# Shaping a minibinder for a bacterial ABC transporter

The target, a bacterial ABC transporter or one domain of it: MNALETRNVTKQYATHKALDSVSITIPEKTIYGLLGPNGAGKTTLIRIINQIINAEAGSIEIFGEPLQEKHVGIIGYLPEERGLYKKMKVGDQLMYLAQLKGLNRKDAFARIKVWLEKFEIKDWWNKKVEDLSKGMAQKVQFISTVMHEPRLIILDEPFSGFDPVNAQLITEKILELKENGSTIIFSTHRMETVESLCDHIALINKSKKNSGGAQNPGKGTVQNQHICNRT

The starting binder, 76 residues long: FDEEVRDVRTILDPFEDFFEHFSGELDKEDKSRLSRRFKRIKSSFNSAAANGTDEDLPKIRSQLNRLFQELKFAIQ

The predicted pose of the binder on its target:
């Protein structure tokens, strides 16, 4: 079954097409890479999937259903620009975001506690976000993305600015989420990230999915190379 | 019903603080557009809470979640 299917998705701005008939099929329970240069349309596609902006043409299905407002509750989205509200305490902000996704207070607290334990940061509950280092804030933002147990996780340039230790930790948690049944989409411009982590890739260039020209019916990709290059 | 109203209010009230905090980072058009949407959501919530009859509370939660995502996008 497919977690995501886009069919001829087109996004038109006043003077240019940001997406030009983009069709992508993403199987469930995979790590899928959207590779391409900045400005090629990766973030535009992600924003459409998250219903931040609308497409002019085409269709999108999430787990076999047409994209609709209820899907925001099963998607975890980590945007490239990572803004937490700096004046809230970590625990308060995570509780707020979990409840915004539909969790009640008891379930939100329980899930946040588990994730803080996984990152060995239980004592950060009462720290203000503004007092966190960049690496500390990145961990909190990752938790905010995954704590409601989304079926589809979308990570836009998730390793930008991470130090190697935090990058490895986040990678381990992403692999755990995949093993537990989540589908993960990476947006990146870095080939080494794709080679080390993704099961499948799509190349996006100049507002189009670039498949390399050949219509290969599944034999051109080694599906079970879940990590292309672990470096 | 009263617990459901309280749960939604718990989400709604901090959103106003978020909006006021970030309003200086928005251009005039985004500030006006998002402010109008937030006012409509508050009005719908107040109506649902006052009338005591409403399946609209889950819808209000979804609308607020979507507005929150748009606010975060607009300030980037």
């Amino acid at each position: 079954m497919n977690a995501l299917e886009t069919r001829n998705v087109t996004k038109q701005y006043a003077t240019h097409k940001a997406l030009d008939s983009v069709s992508i099929t993403i199987p469930e329970k995979t790590i899928y890479g959207l590779l391409g240069p900045n400005g090629a349309g990766k973030t535009t596609l992600i924003r459409i999937i998250n219903q931040i902006i609308n497409a002019e043409a085409g269709s999108i299905e999430i787990f076999g259903e047409p994209l609709q407002e209820k899907h925001v509750g099963i998607i975890g989205y980590l945007p490239e620009e990572r803004g937490l509200y700096k004046k809230m305490k970590v625990g308060d902000q995570l509780m707020y975001l979990a409840q915004l996704k539909g969790l009640n207070r008891k379930d939100a607290f329980a899930r946040i506690k588990v994730w803080l334990e996984k990152f060995e940061i239980k004592d950060w509950w009462n720290k203000k976000v503004e007092d966190l280092s960049k690496g500390m804030a990145q961990k909190v933002q990752f938790i905010s993305t995954v704590m409601h147990e989304p079926r589809l996780i979308i990570l836009d340039e998730p390793f930008s600015g991470f130090d190697p230790v935090n990058a490895q930790l986040i990678t381990e948690k992403i692999l755990e989420l995949k093993e537990n049944g989540s589908t993960i989409i990476f947006s990146t411009h870095r080939m080494e990230t794709v080679e080390s982590l993704c099961d499948h890739i799509a190349l996006i260039n100049k507002s189009k999915k670039n498949s390399g020209g050949a219509q290969n019916p599944g034999k051109g990709t080694v599906q079970n190379q879940h990590i292309c290059n672990r470096t | 019903f009263d617990e459901e109203v309280r749960d939604v209010r718990t989400i709604l009230d901090p959103f106003e603080d978020f909006f006021e905090h970030f309003s200086g980072e928005l251009d005039k058009e985004d500030k006006s557009r998002l402010s109008r949407r937030f006012k409509r959501i508050k009005s719908s919530f107040n109506s649902a809470a006052a009338n005591g009859t409403d399946e609209d509370l889950p819808k209000i939660r979804s609308q607020l979640n979507r507005l929150f995502q748009e606010l975060k996008f607009a300030i980037q």

The site combines a helical stretch of the target (Y96, L97, Q99, L100) with loops carrying I52, Y85 and M88. Binder helix 1 lies along Y96 and Y85, while helix 3 reaches L100, V72, E69 and I52.

All structures and binding changes here come from computation, not from experiment. Each design makes substitutions in the reference, the best binder so far, and is compared with it.

## Helix 1 and the target's tyrosines

What does P14T do where the binder meets target Y96?

Prediction: P14T is expected to give a stronger binder, and it becomes the reference. Threonine packs against Y96 as proline did, so the benefit may come from removing a residue that distorts helices. Binder I11 loses its hydrogen bond to the Y96 backbone, but helix 3 gains contacts with target E69, Y96 and L100.

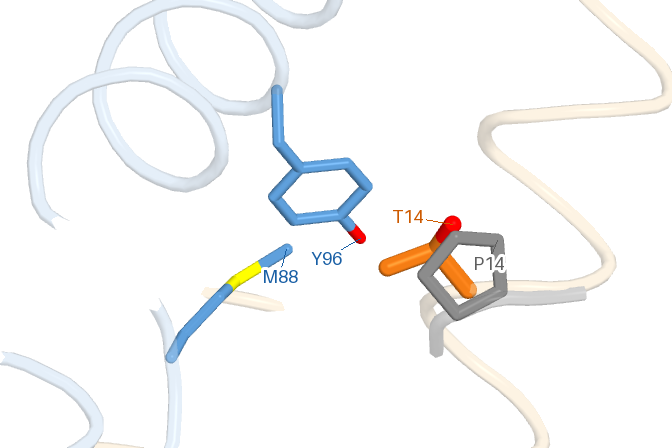
P14T near target M88 and Y96, with the old side chain gray, the new one orange and target residues blue. These views use one predicted model apiece and draw its polar contacts as dashes; the description keeps to bonds found in a majority of the models.

How does F15V, one position along, fare?

Prediction: It is predicted to be very harmful and is dropped. F15 only grazes target Y96, yet with valine the complex cannot be modelled with confidence. That small contact does not explain the loss; the ring may instead support the binder's own fold.

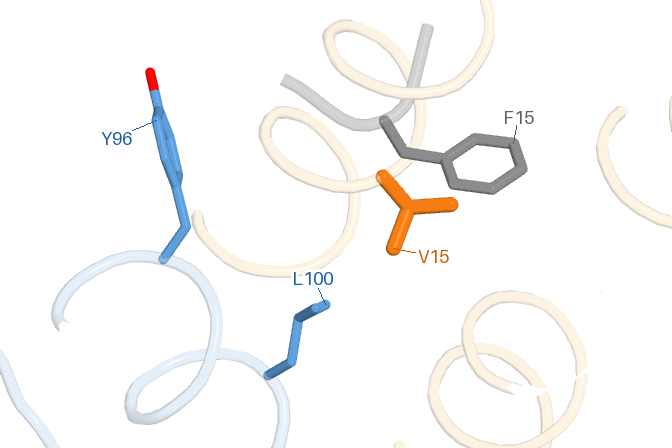
F15V near target Y96 and L100.

What follows from H21D, beside target Y85?

Prediction: This substitution is predicted to be helpful and is kept. Histidine simply rests on Y85, whereas aspartate hydrogen-bonds to it and forms a salt bridge with target K87. A negative charge probably suits this spot beside a lysine.

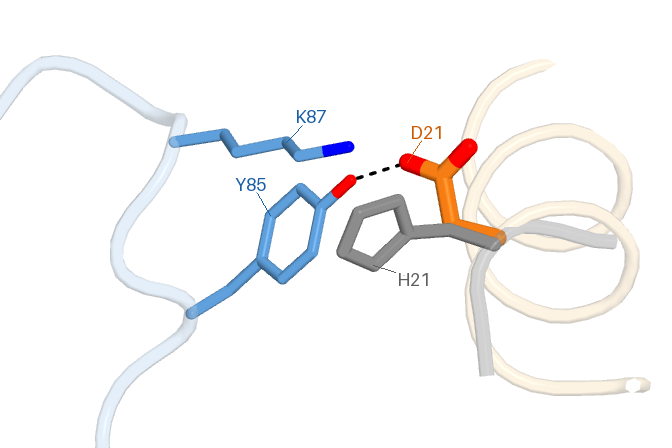
H21D near target Y85 and K87.

What happens with I11H?

Prediction: A much weaker binder is expected, so I11 stays. Isoleucine packs against target Y96, Q99 and L100, while the histidine design yields no reliable bound arrangement. A polar ring is probably a poor match for this largely hydrophobic patch.

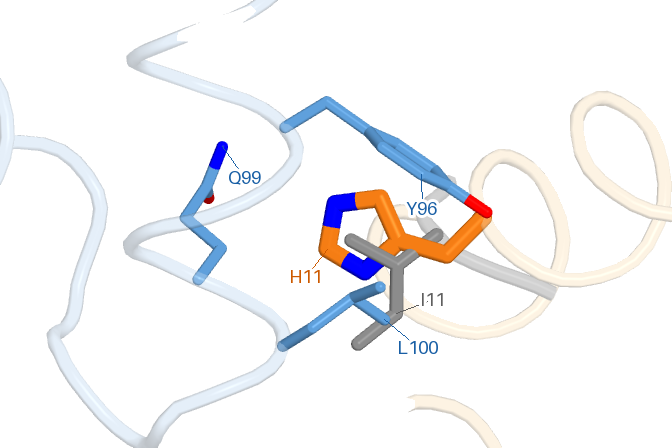
I11H near target Y96, Q99 and L100.

How do D21E and K72E perform together?

Prediction: The pair is predicted to be harmless but no improvement, and is not kept. E21 gives up the hydrogen bond to target Y85 and the salt bridge, only brushing K87. Binder position 72 skims target G83 either way. Nearby negative charge may be enough at 21, though the two substitutions could also offset each other.

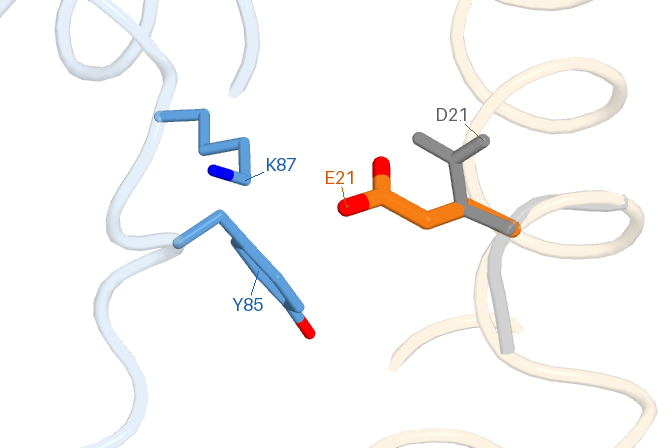
D21E near target Y85 and K87.

## Helix 3, from target L100 to I52

What is the effect of N65F, facing target V72 and L100?

Prediction: N65F is predicted to be severely harmful and is discarded. Phenylalanine retains both of asparagine's contacts and adds target K101, but the distant salt bridge from binder D21 to target K87 disappears. The bulky ring may push the whole binder out of position.

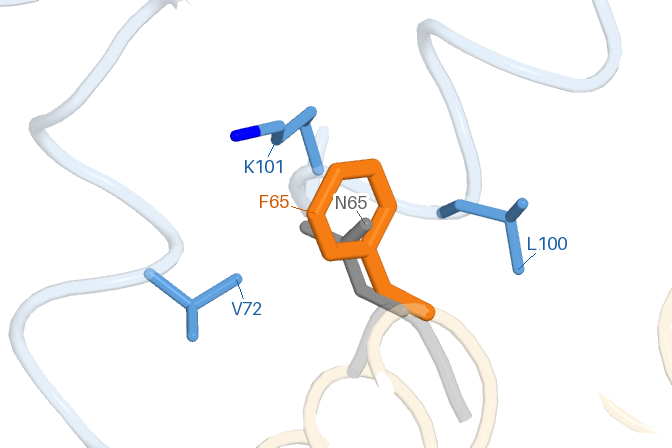
N65F near target V72, L100 and K101.

And F68I, one turn further on?

Prediction: This design is expected to be a far weaker binder, so F68 remains. The ring spans target Y96, L97 and L100, whereas isoleucine reaches only L100. Binder D21, R61 and R66 also lose contacts, suggesting that filling this hydrophobic patch seats the rest of the interface.

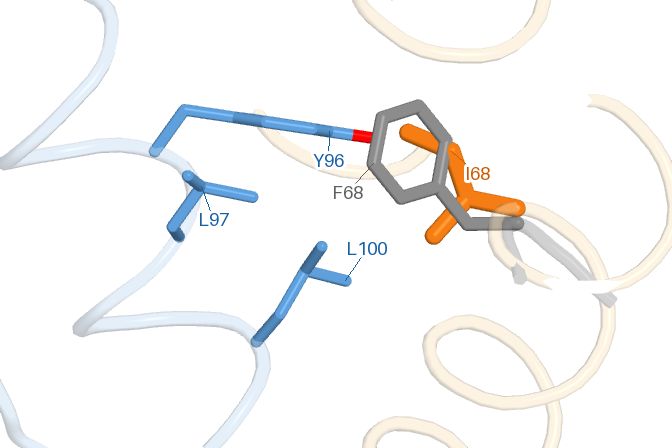
F68I near target Y96, L97 and L100.

What does E70Q change beside the target's Q51–I52 loop?

Prediction: The change is predicted to be helpful and joins the reference. Glutamate hardly reaches either residue, but glutamine packs against I52. A neutral amide probably settles beside a hydrophobic side chain more easily than a charged group does.

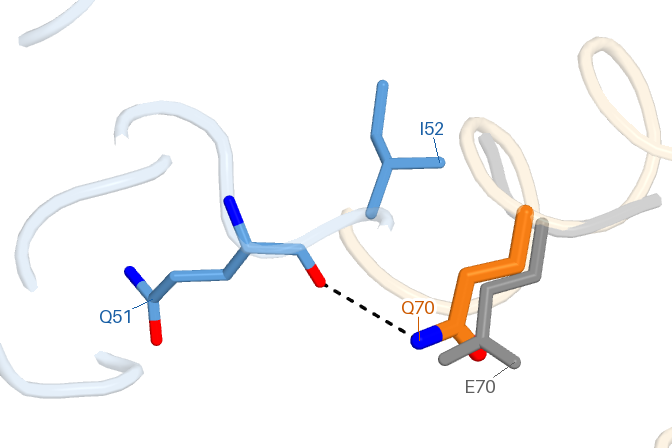
E70Q near target Q51 and I52.

## Both helices, around target Y96 and E69

How does I11H behave with Q70 in place?

Prediction: It is again predicted to be very harmful and is left out. Histidine now keeps isoleucine's three partners and adds a hydrogen bond to the target's Y96 backbone. However, binder R61 loses its hydrogen bonds to the backbone of target Q99 and L103, so accommodating the ring may disturb its surroundings.

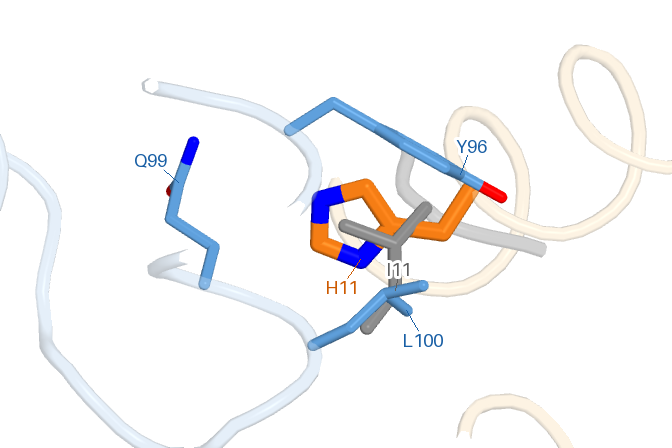
I11H near target Y96, Q99 and L100.

What comes of S62Q on helix 3?

Prediction: Binding is expected to stay about the same, and the reference is unchanged. Serine contacts target E69, while the longer glutamine lies against K70 and V72. The trade appears to be an even one.

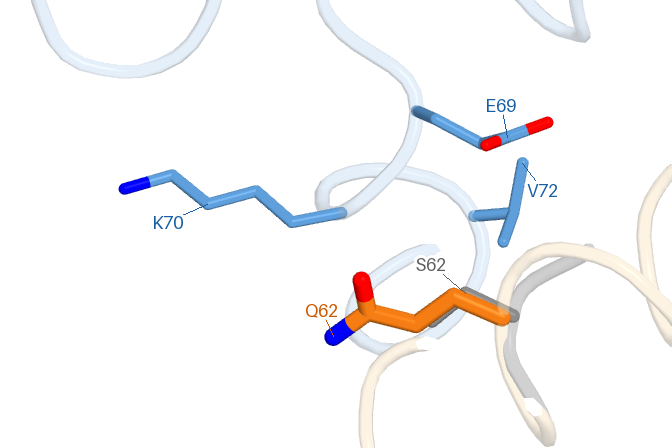
S62Q near target E69, K70 and V72.

What about R66Y, facing target Q51 and E69?

Prediction: A weaker binder is expected, and R66 is retained. Arginine forms a salt bridge with E69 and a hydrogen bond to the Q51 backbone. Tyrosine packs against both residues but makes neither bond, which suggests that this position needs the charged, hydrogen-bonding tip.

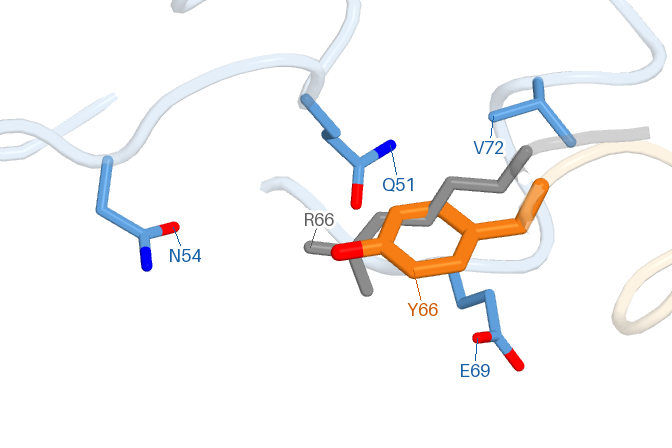
R66Y near target Q51, N54, E69 and V72.

How do D7E and F18I work out together on helix 1?

Prediction: The pair is predicted to be helpful, and both enter the reference. E7 trades aspartate's salt bridge with target R105 for a hydrogen bond to its backbone, and also reaches N104. I18 keeps phenylalanine's contacts with target Y85 and Y96 but loses M88. Neither is tested alone, so neither can take the credit.

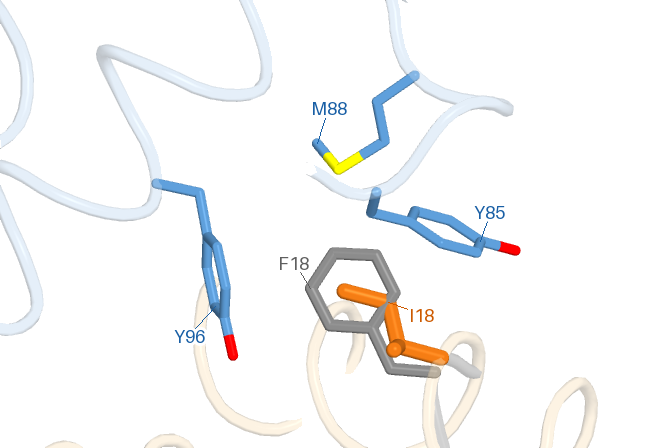
F18I near target Y85, M88 and Y96.

What does S62Q do alongside E7 and I18?

Prediction: It is predicted to be neutral once more and is not adopted. Serine now only skims target E69, K70 and V72, while glutamine packs against the latter two. That added contact seems to count for little.

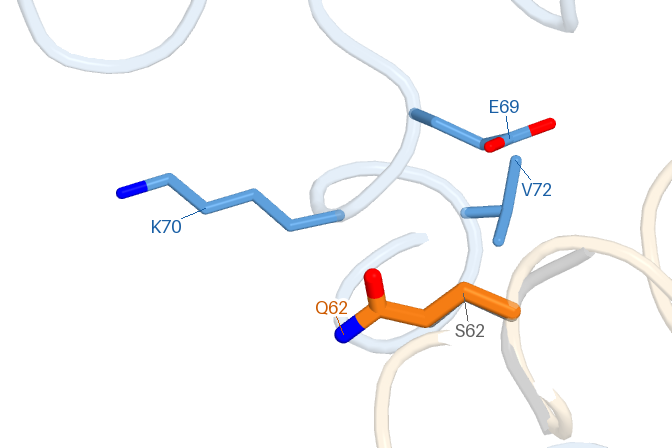
S62Q near target E69, K70 and V72.

And I11H in this same reference?

Prediction: Much weaker binding is expected, so isoleucine stays. Histidine again contacts target Y96, Q99 and L100 and bonds to the Y96 backbone, but binder E7 loses its hold on target N104 and R105. Poor results in three backgrounds point to the histidine itself.

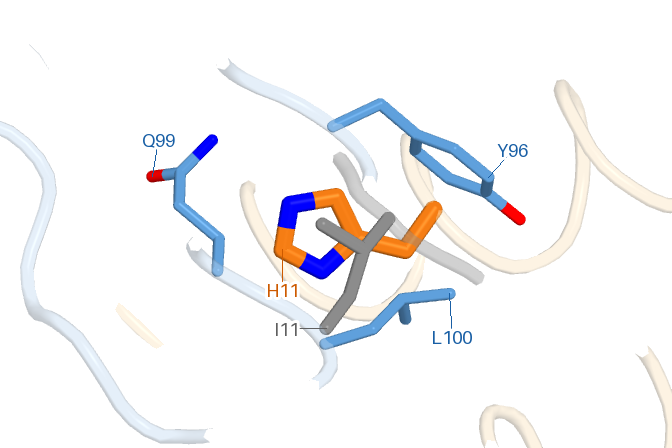
I11H near target Y96, Q99 and L100.

What results from F15A?

Prediction: F15A is predicted to be harmful and is set aside. Alanine packs against target Y96, which phenylalanine only grazes, and binder Q76 gains a hydrogen bond to the target's E81 backbone. These gains do not explain the result. As with valine, a smaller side chain may leave the binder's fold less well supported.

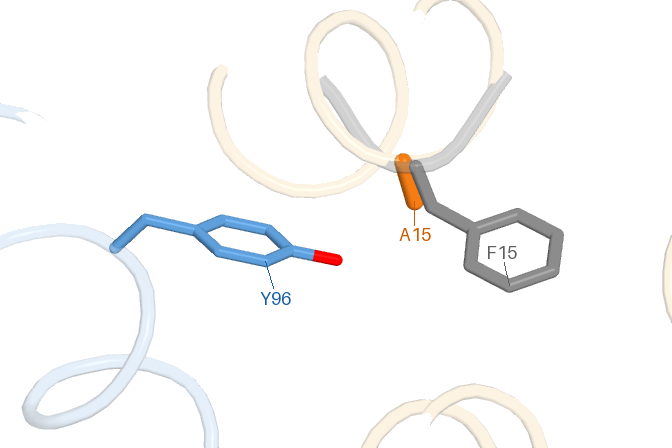
F15A near target Y96.

## The whole interface

The best design carries D7E, P14T, F18I, H21D and E70Q. Its interface is modelled with confidence, and it is expected to be a much stronger binder than the starting design.

Its sequence: FDEEVREVRTILDTFEDIFEDFSGELDKEDKSRLSRRFKRIKSSFNSAAANGTDEDLPKIRSQLNRLFQQLKFAIQ

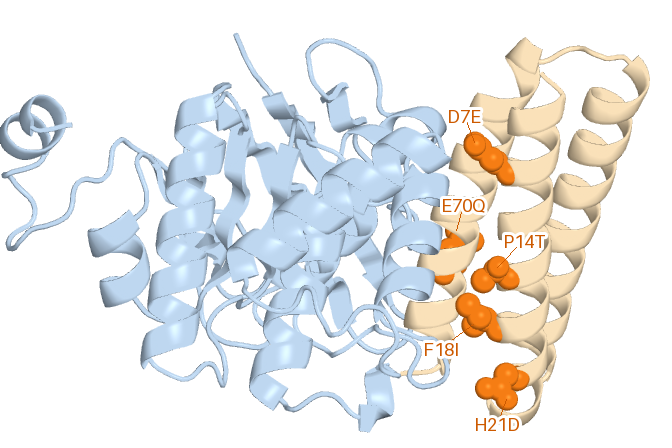
The final complex, with the target pale blue, the binder pale orange and side chains that differ from the start as orange spheres.

The predictions favor hydrophobic packing around target Y96 and L100, supplied by binder I11 and the ring of F68. They also favor keeping F15 despite its slight contact, and threonine over proline at 14.

Around that center, they favor an acidic residue at 21 near target K87, arginine at 66 against target E69, and neutral glutamine at 70 beside target I52. E7 and I18 are supported only as a pair, and position 62 accepts serine or glutamine. They argue against histidine at 11, smaller side chains at 15 or 68, phenylalanine at 65 and tyrosine at 66.